# Fitting a nanobody to an oily surface with charged edges

An oily patch of protein asks for side chains that fit closely enough to displace water. Charged and polar groups around it complicate the task, because burying them is costly unless they find new partners. The site here poses both problems. It belongs to an unannotated protein from Aquihabitans daechungensis, possibly a single domain, and combines aromatic and aliphatic side chains from strands and helices with a few charges.

Target sequence: MLPKPVQQPPEVWLGGIADSELRRVGRLADGWLPSFVTPDDAAQGWQTVTRIAEEHNREIDPEHFGVLLPYTTGPMSPHLLAGLRARRPDLDDVSILVPSGWDALRTSIEHFISKGASKFVIVPFTEPQSLQEWNDHLGSAAEYLMSLQN

Starting nanobody sequence: QVQLVESGGGLVQAGGSLRLSCAASGSDISLFSMGWYRQAPGKERELVAAITPSGKGLYADSVKGRFTISRDNAKNTVYLQMNSLKPEDTAVYYCNFLFPGGLLSFLLGGDYWGKGTPVTVSS

In silico complex, binder last:
């Protein structure tokens, strides 16, 4: 049973790229927000999601094709690398899932857009040493990302 | 949209305690750093606590020693235990990923923030 808001059921967005997860998105979801995907993974997954939705007489809004996109500006910790390997054991090099640096982030966003993604949750994929480090980074990143909208 | 639902706020006397919860759905947050932010009326939203994927908590000086952030990855939930509350802690509290400027869909507009949970600390 889904948790209910005060007045209306909330939109349901699901993630994942395994076939069973994609089938669940197609059958039940209002949107798809995968993480730890390449642009090609996202394009293929969206194609599957929309095919399954059509088989169930549903259409998922194309603007609800999103990506949760991690990025880094430095090296990833062994803990984060191990977590990526656990989630994508099919990939030889999991670091391709996490753009490193601003130029790589921009290129990745553009590539996902070219594959049809229209919404992004962009998050730093780091283990910071202090809250001040995180605040300073957030300020710089906000300036950069806002500059891309022009 | 990933859904982040804050709860646990309320009215409390100075010196009291509250425990905030942030339940995430739609995305597995276990590999991401998560933060608690607050915004008092007329002020900028500020990051007051953060927790790393490995479970390390980080705190603003104004709350260090009084607030404790934690996570339960099995429940996809982040918590903020707030003790020794002061009137200066009065704000709406929000959880989120640590990300730039709170942008969720910068090419299509919109901020990625929940409604928050209001906390009022009376003197």
């Amino acid at each position: 049973m889904l948790p209910k808001p005060v007045q209306q059921p909330p939109e349901v967005w699901l993630g994942g790229i395994a076939d069973s997860e994609l089938r669940r998105v197609g059958r039940l979801a209002d949107g798809w927000l995968p993480s730890f995907v390449t642009p090609d993974d996202a394009a293929q997954g969206w194609q599957t999601v929309t095919r399954i939705a059509e088989e169930h007489n549903r259409e998922i809004d194309p603007e609800h094709f999103g990506v949760l996109l991690p990025y880094t500006t430095g090296p990833m910790s062994p803990h984060l690398l191990a977590g990526l390997r656990a989630r994508r054991p099919d990939l030889d090099d999991v670091s391709i899932l996490v753009p490193s640096g601003w130029d790589a982030l921009r290129t990745s966003i553009e590539h996902f857009i070219s594959k049809g993604a229209s919404k992004f949750v962009i998050v730093p994929f780091t283990e910071p040493q202090s809250l001040q480090e995180w605040n300073d980074h957030l300020g710089s990143a906000a300036e950069y990302l806002m500059s891309l909208q022009n | 949209q990933v859904q982040l639902v804050e709860s646990g706020g309320g009215l409390v006397q100075a010196g009291g305690s509250l425990r905030l919860s942030c339940a995430a759905s739609g995305s597995d947050i276990s590999l991401f750093s998560m933060g608690w932010y607050r915004q008092a009326p007329g002020k900028e939203r500020e990051l007051v606590a953060a927790i790393t994927p490995s479970g390390k908590g980080l705190y603003a000086d104004s709350v260090k020693g009084r607030f404790t952030i934690s996570r339960d990855n099995a429940k996809n939930t982040v918590y903020l235990q707030m003790n020794s509350l002061k009137p200066e802690d009065t704000a709406v509290y929000y959880c989120n990923f640590l990300f730039p400027g709170g942008l969720l869909s910068f090419l299509l507009g919109g901020d990625y923030w929940g409604k928050g949970t209001p906390v009022t600390v009376s003197s």

Residues are numbered sequentially along each chain, without an antibody numbering scheme. All structures and outcomes here come from computation, and none from a binding experiment.

The binder's first loop, CDR1, starts against target Phe36, Arg87 and Phe125. CDR2 meets the target loop around Glu127, and CDR3 reaches target Val123, Trp134 and the helix bearing Leu145. Each step makes swaps in the binder and compares the result with the best design so far.

## Step 1: Leu104Gly

Leu104Gly, in CDR3, is predicted to be harmless. The leucine only grazes target Phe120 and Val121, and the glycine only grazes target Gln149. A side chain that buries so little probably has little to lose. The starting design stays.

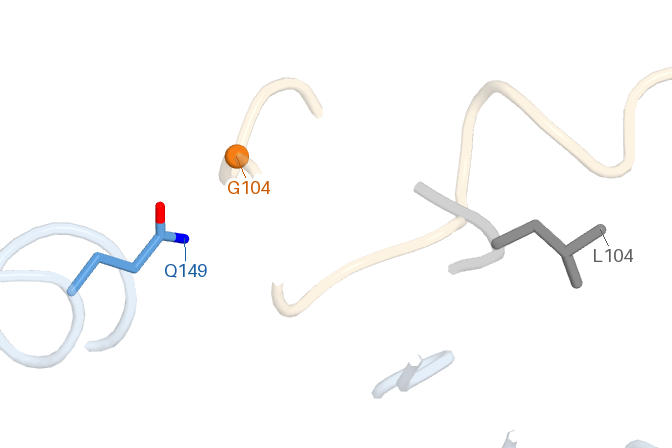
Leu104Gly near target Gln149, with the old binder laid onto the new pose, the old side chain in gray, the new in orange and target residues in blue. These views use one predicted model apiece and draw its polar contacts as dashes; the discussion ignores those that don't recur across predictions.

## Step 2: Leu31Gly/Phe32Tyr/Ser54Thr

Leu31Gly/Phe32Tyr/Ser54Thr brings a large predicted loss and is dropped. The variant cannot be placed reliably, so only the old contacts offer clues. In CDR1, Leu31 and Phe32 share target Phe36 and Phe125, while Ser54 in CDR2 hydrogen-bonds to target Glu127. Glycine removes oily surface, tyrosine adds a hydroxyl among nonpolar neighbors, and threonine adds a branch. Any of these could be responsible.

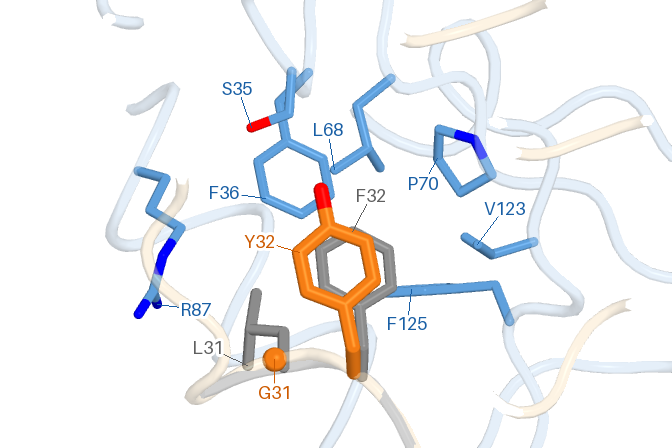
Leu31Gly and Phe32Tyr laid onto the earlier design's pose, with target Phe36, Leu68, Arg87, Val123 and Phe125.

## Step 3: Ile51Phe

With Ile51Phe, in CDR2, the design ranks about the same, and the swap is not kept. The isoleucine has no lasting target contact, and the ring merely brushes target Trp134. The pose shifts: binder Thr52 gains a hydrogen bond to target Glu127, while binder Ser30 and Leu31 lose target Arg87. These changes may cancel.

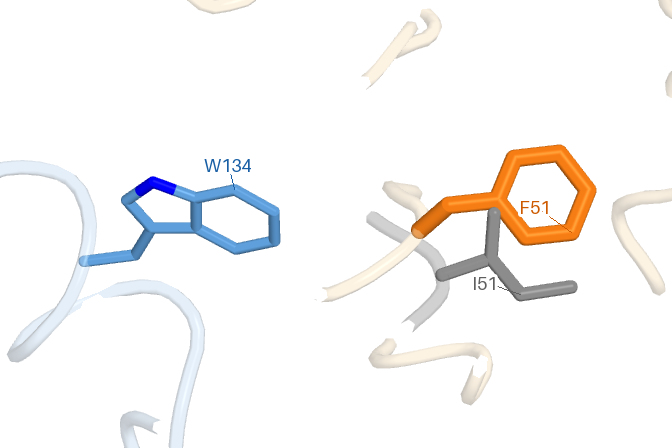
Ile51Phe beside target Trp134.

## Step 4: Ser33Pro/Phe106Leu/Asp111Asn

Ser33Pro/Phe106Leu/Asp111Asn is a predicted gain and becomes the best design so far. In CDR1, Ser33 hydrogen-bonds to the backbone of target Thr126 and touches Trp134. Proline gives up that bond but nestles against target Val123, Phe125 and Trp134, a setting that should suit its rigid, nonpolar ring.

CDR3 positions 106 and 111 make no steady contact before or after. Proline is thus the most visible explanation, though the three effects cannot be separated.

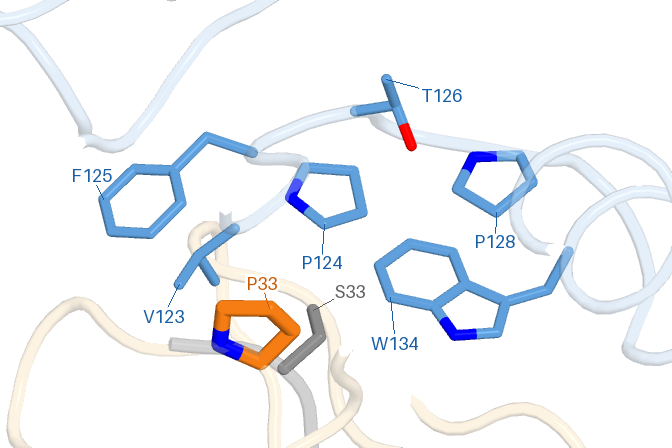
Ser33Pro among target Val123, Phe125, Thr126 and Trp134.

## Step 5: Ser105Arg

Ser105Arg is predicted to improve binding and is carried forward. This CDR3 serine has no stable partner. Arginine lies against target Gln149 and hydrogen-bonds to its backbone, while the arginine's own backbone also bonds to that residue.

Next door, binder Leu106 gains a backbone pairing with target Phe120. The long hydrogen-bond donor appears to help settle CDR3 between the target's strand and the end of its last helix.

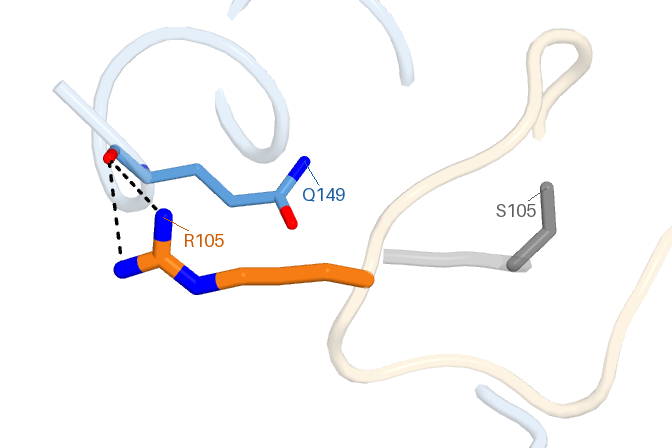
Ser105Arg with target Gln149, the old binder laid onto the new pose.

## Step 6: Ser30Lys/Phe32Lys/Leu108Met

Ser30Lys/Phe32Lys/Leu108Met ranks far lower and is discarded. Lys30 loses the serine's hydrogen bond to target Arg87, whose positive charge may repel it. Lys32 touches only target Val121, abandoning the phenylalanine's seat among Phe36, Leu68, Val123 and Phe125. In CDR3, Met108 keeps the backbone pairing with target Phe120 but loses Trp13, Leu33 and Lys119. Replacing a well-enclosed ring with a charge is a likely cost, although it is not tested alone.

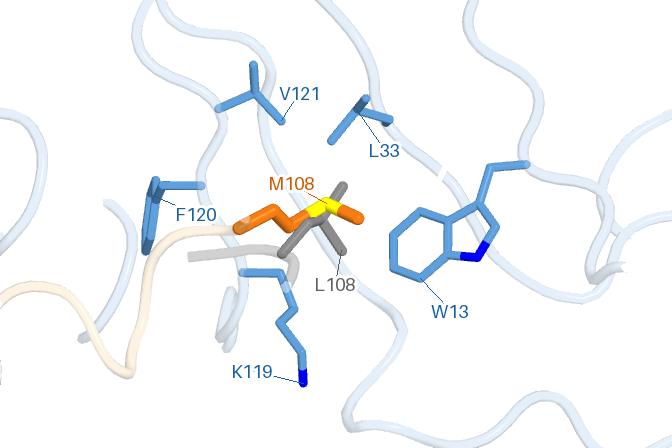
Leu108Met with target Trp13, Leu33, Lys119, Phe120 and Val121.

## Step 7: Lys56Arg/Phe99Leu/Leu104Gly

Lys56Arg/Phe99Leu/Leu104Gly is predicted to be helpful, and all three swaps join the best design so far. In CDR2, Lys56 only skims the target. Arginine, with its broad fan of donors, forms a salt bridge with target Glu127 and hydrogen-bonds to the backbone of Glu127 and Pro128.

In CDR3, Leu99 fits against target Val121 and Val123, where phenylalanine made only glancing contacts nearby. Gly104 gives up the leucine's contacts with target Leu145 and Met146. Arg56 and Leu99 both offer plausible explanations, but neither is isolated.

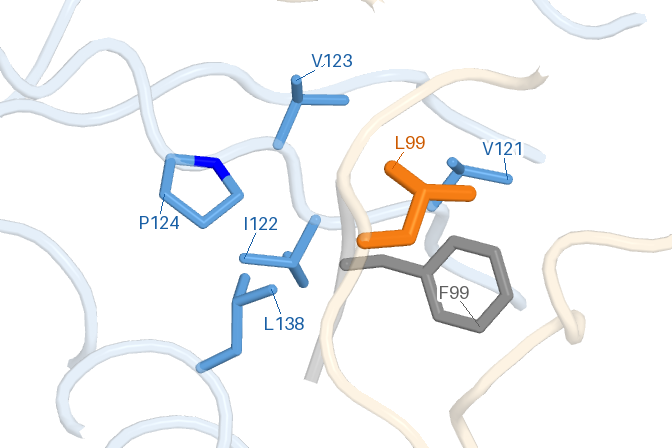
Phe99Leu beside the target stretch from Val121 to Pro124 and Leu138.

## Step 8: Arg56Tyr/Leu103Ala/Leu107Met

Arg56Tyr/Leu103Ala/Leu107Met is predicted to impair binding and is set aside. Uncharged Tyr56 retains none of the arginine's bonds to target Glu127 and Pro128. CDR3 position 103 is marginal as either residue. Met107 exchanges the leucine's contacts with target Leu145 and Gln149 for backbone bonds to Phe120 and Ile122, and binder Leu99 loses both target valines. The cost could arise in either loop.

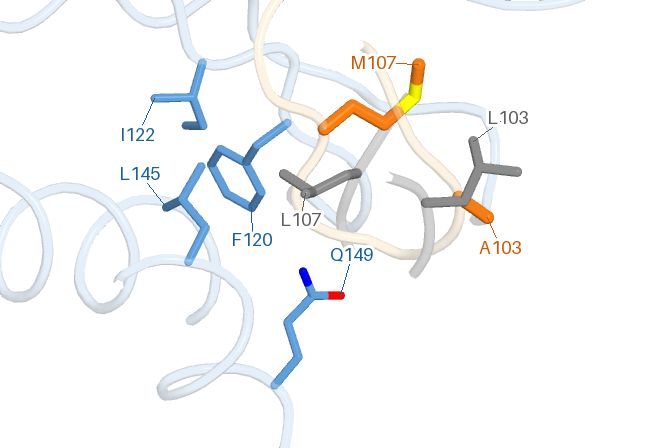
Leu107Met and Leu103Ala with target Phe120, Ile122, Leu145 and Gln149.

## Step 9: Asp28Gly/Ser30Ala/Leu106Phe

Asp28Gly/Ser30Ala/Leu106Phe leaves the ranking essentially unchanged and is not adopted. CDR1 loses both the Asp28 salt bridge and the Ser30 hydrogen bond to target Arg87. Phe106 preserves the backbone bonds to target Phe120 and Gln149, while its side chain trades Ile113 for Phe120 and Leu148. Either the Arg87 bonds are worth little, as is common where water competes, or the ring compensates.

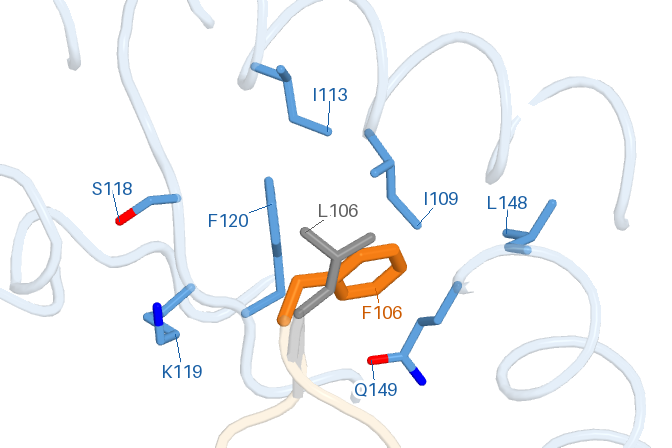
Leu106Phe with target Ile113, Phe120, Leu148 and Gln149.

## Step 10: Leu31Ile

Leu31Ile is a predicted loss, so leucine stays. Isoleucine still reaches target Phe36, Arg87 and Phe125, but no longer Gly83. In CDR3, binder Arg105 also loses its bond to the backbone of target Gln149. The two isomers are similarly oily, which points to shape: branching close to the backbone may leave isoleucine less able to reach the helix at Gly83.

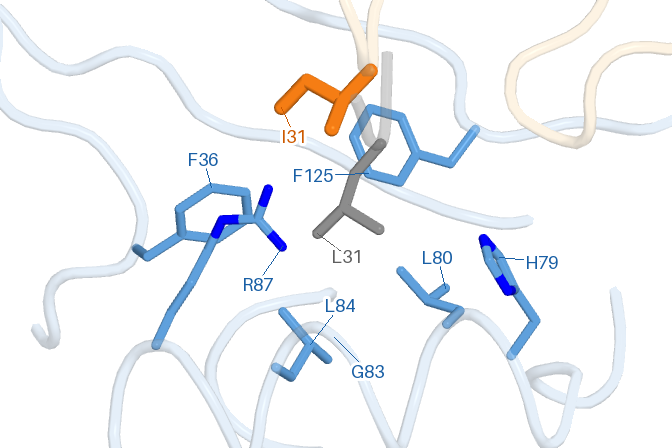
Leu31Ile among target Phe36, Gly83, Arg87 and Phe125.

## Step 11: Pro33Met/Ser54Asn/Arg56Tyr

Pro33Met/Ser54Asn/Arg56Tyr is predicted to be very harmful and is rejected. Met33 keeps target Trp134 and reaches Pro128, but leaves Val123 and Phe125. Asn54 touches target His79 and still hydrogen-bonds to Glu127, though the bond from the binder's backbone is gone. Tyr56 rests against target Gln129 without a salt bridge. The oily core and the polar network both thin out, so no single swap can be blamed.

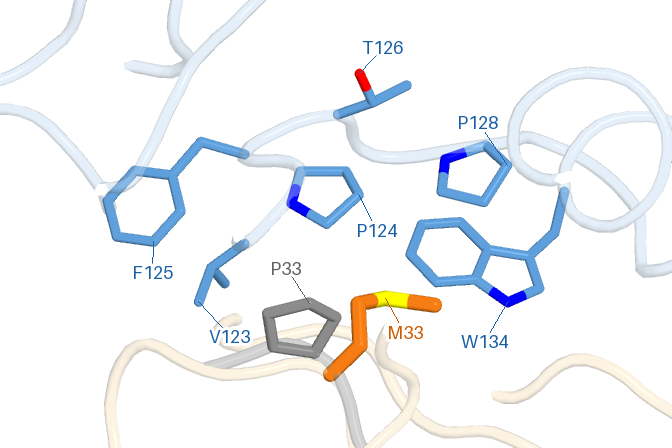
Pro33Met with target Val123, Phe125, Pro128 and Trp134.

## Step 12: Leu98Gly

Leu98Gly, in CDR3, ranks lower and is not kept. Leucine lies against target Trp134, whereas glycine only skims Ile122, Val123 and Leu138. The pose moves, with binder Ala50 losing target Trp134 and binder Pro33 losing Val123 and Phe125. The leucine probably helps position its neighbors as well as covering the tryptophan, and glycine may also loosen the loop.

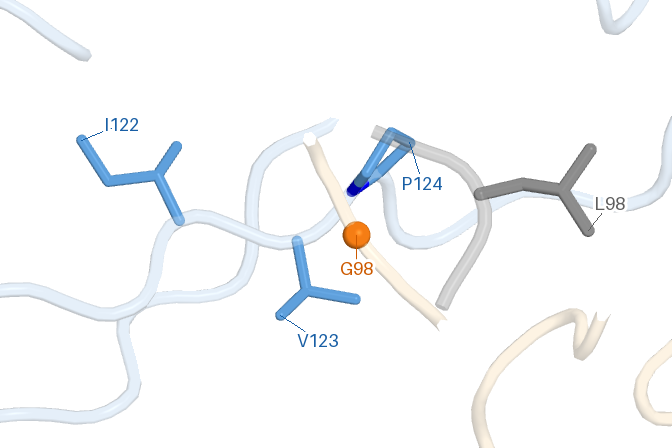
Leu98Gly near target Ile122, Val123 and Pro124, the old binder laid onto the new pose.

## Step 13: Thr52Asp/Pro100Leu/Gly104Glu

A large predicted loss follows Thr52Asp/Pro100Leu/Gly104Glu, and the variant is dropped. In CDR2, Thr52 hydrogen-bonds to target Glu127 and touches Trp134. Aspartate does neither, and binder Ser54 also loses Glu127, which would fit repulsion between two acids.

In CDR3, Leu100 keeps target Ala141 and Leu145 but trades Pro124 and Ala142 for Ile122 and Leu138. Losing proline's rigidity could also contribute. Glu104, like glycine, only brushes target Gln149.

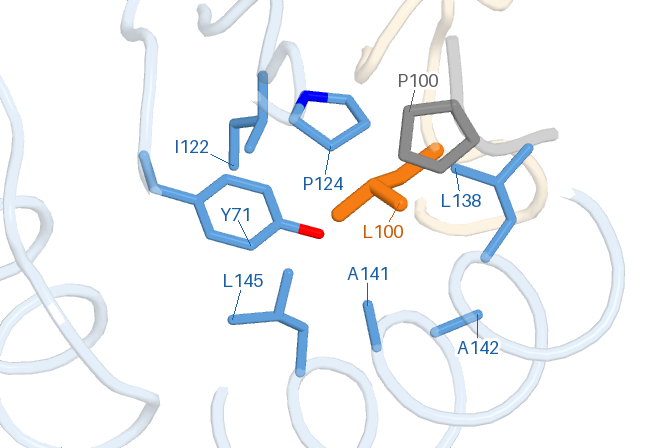
Pro100Leu with target Ile122, Pro124, Leu138, Ala141, Ala142 and Leu145.

## Step 14: Pro33Ser/Leu108Phe/Tyr112Arg

Pro33Ser/Leu108Phe/Tyr112Arg is predicted to be harmful and is left behind. Ser33 retains only target Trp134 of the proline's partners. Phe108 trades target Trp13 for Leu33 and loses the backbone pairing with Phe120, perhaps because the ring needs more room. In CDR3, Arg112 gives up the tyrosine's faint contacts. The result is consistent with a preference for Pro33 and Leu108, without separating them.

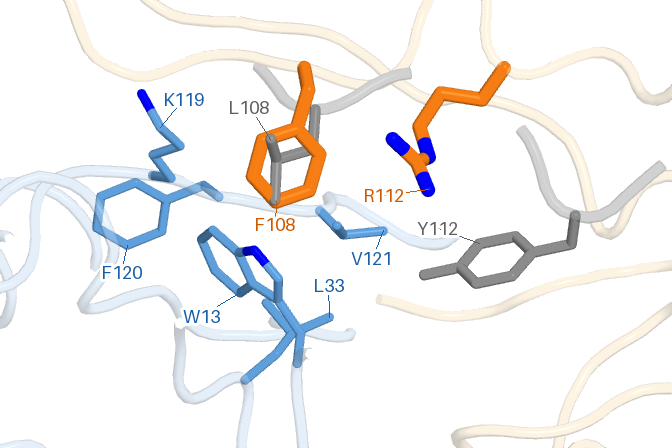
Leu108Phe and Tyr112Arg with target Trp13, Leu33, Lys119, Phe120 and Val121.

## Step 15: Ser54Tyr

The design carrying Ser54Tyr ranks far lower, and serine stays. Serine hydrogen-bonds to target Glu127 through both side chain and backbone. Tyrosine leans on target Leu80 and Glu127 but makes neither bond, and binder Thr52 loses Glu127 too. The position seems to need a small donor close to the backbone, which would also fit the threonine and asparagine variants.

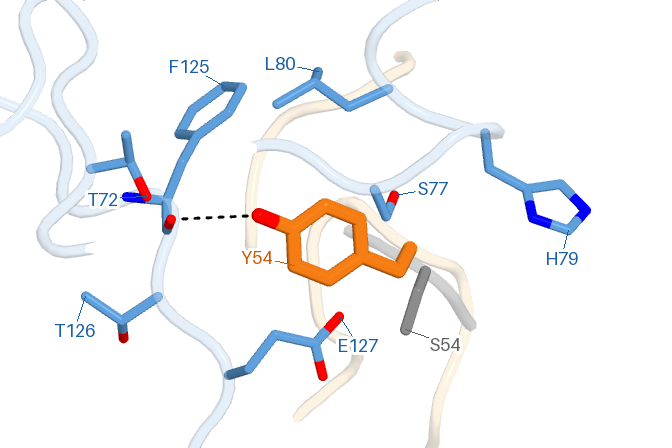
Ser54Tyr with target His79, Leu80, Phe125 and Glu127.

## Step 16: Asp28Tyr/Leu31Ile/Leu107Ile

Asp28Tyr/Leu31Ile/Leu107Ile gives a predicted loss and is not retained. Tyr28 replaces the salt bridge to target Arg87 with glancing contacts elsewhere. Ile31 holds target Phe36 and Phe125 but loses Gly83 and Arg87. Ile107 keeps target Leu145, adds Ile122 and bonds to Gln149 through its backbone. Since Leu31Ile ranks lower by itself, it may account for much of this result.

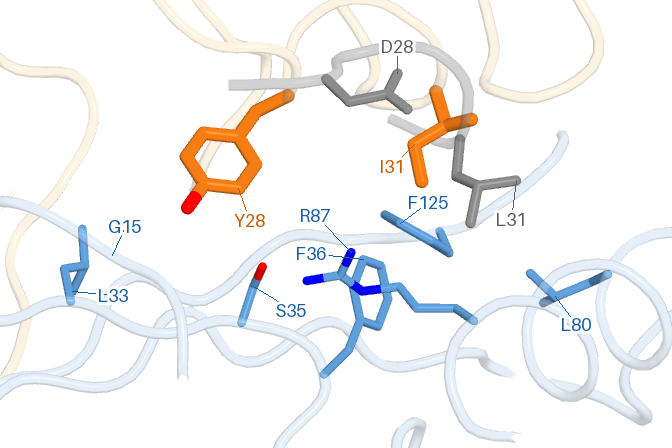
Leu31Ile and Asp28Tyr with target Gly15, Leu33, Ser35, Phe36, Arg87 and Phe125.

## The final design

The best design overall comes from step 7 and carries Ser33Pro/Lys56Arg/Phe99Leu/Leu104Gly/Ser105Arg/Phe106Leu/Asp111Asn. It ranks far higher than the start, and its interface is predicted with confidence.

Final sequence: QVQLVESGGGLVQAGGSLRLSCAASGSDISLFPMGWYRQAPGKERELVAAITPSGRGLYADSVKGRFTISRDNAKNTVYLQMNSLKPEDTAVYYCNFLLPGGLGRLLLGGNYWGKGTPVTVSS

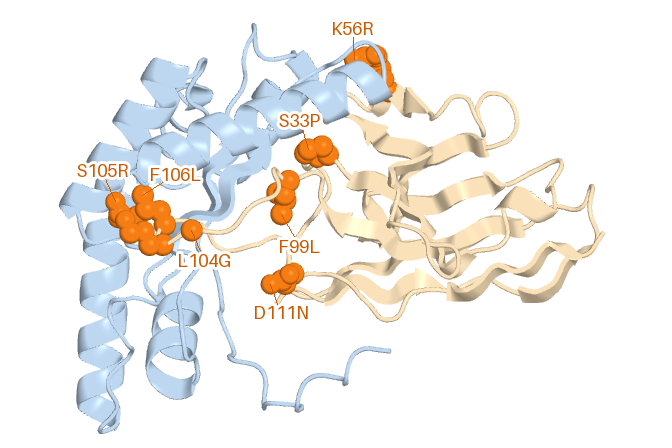
The final complex, with the target in pale blue, the binder in pale orange and side chains that differ from the start as orange spheres.

## What this target wants

The predictions favor closely fitting nonpolar side chains across target Phe36, Val123, Phe125 and Trp134. Single swaps support binder Leu31 and Leu98. Phe32, Pro33 and Leu99 complete this core, and Pro100 meets the target's last helix, though the evidence for these comes from combined swaps.

Around target Glu127, the predictions favor hydrogen-bond donors: small ones at binder positions 52 and 54, and a long, positive arginine at 56. Ser54 has the clearest support. In CDR3 they favor Arg105 against target Gln149, with the backbones of Leu106 and Leu108 paired to target Phe120. Binder positions 51, 104 and 106 look more forgiving, and the polar bonds to target Arg87 may be expendable.

The predictions argue against bulk at binder position 54, isoleucine at 31 and glycine at 98. Less directly, they also warn against a charge at 32, an acid at 52 and tyrosine in place of Arg56.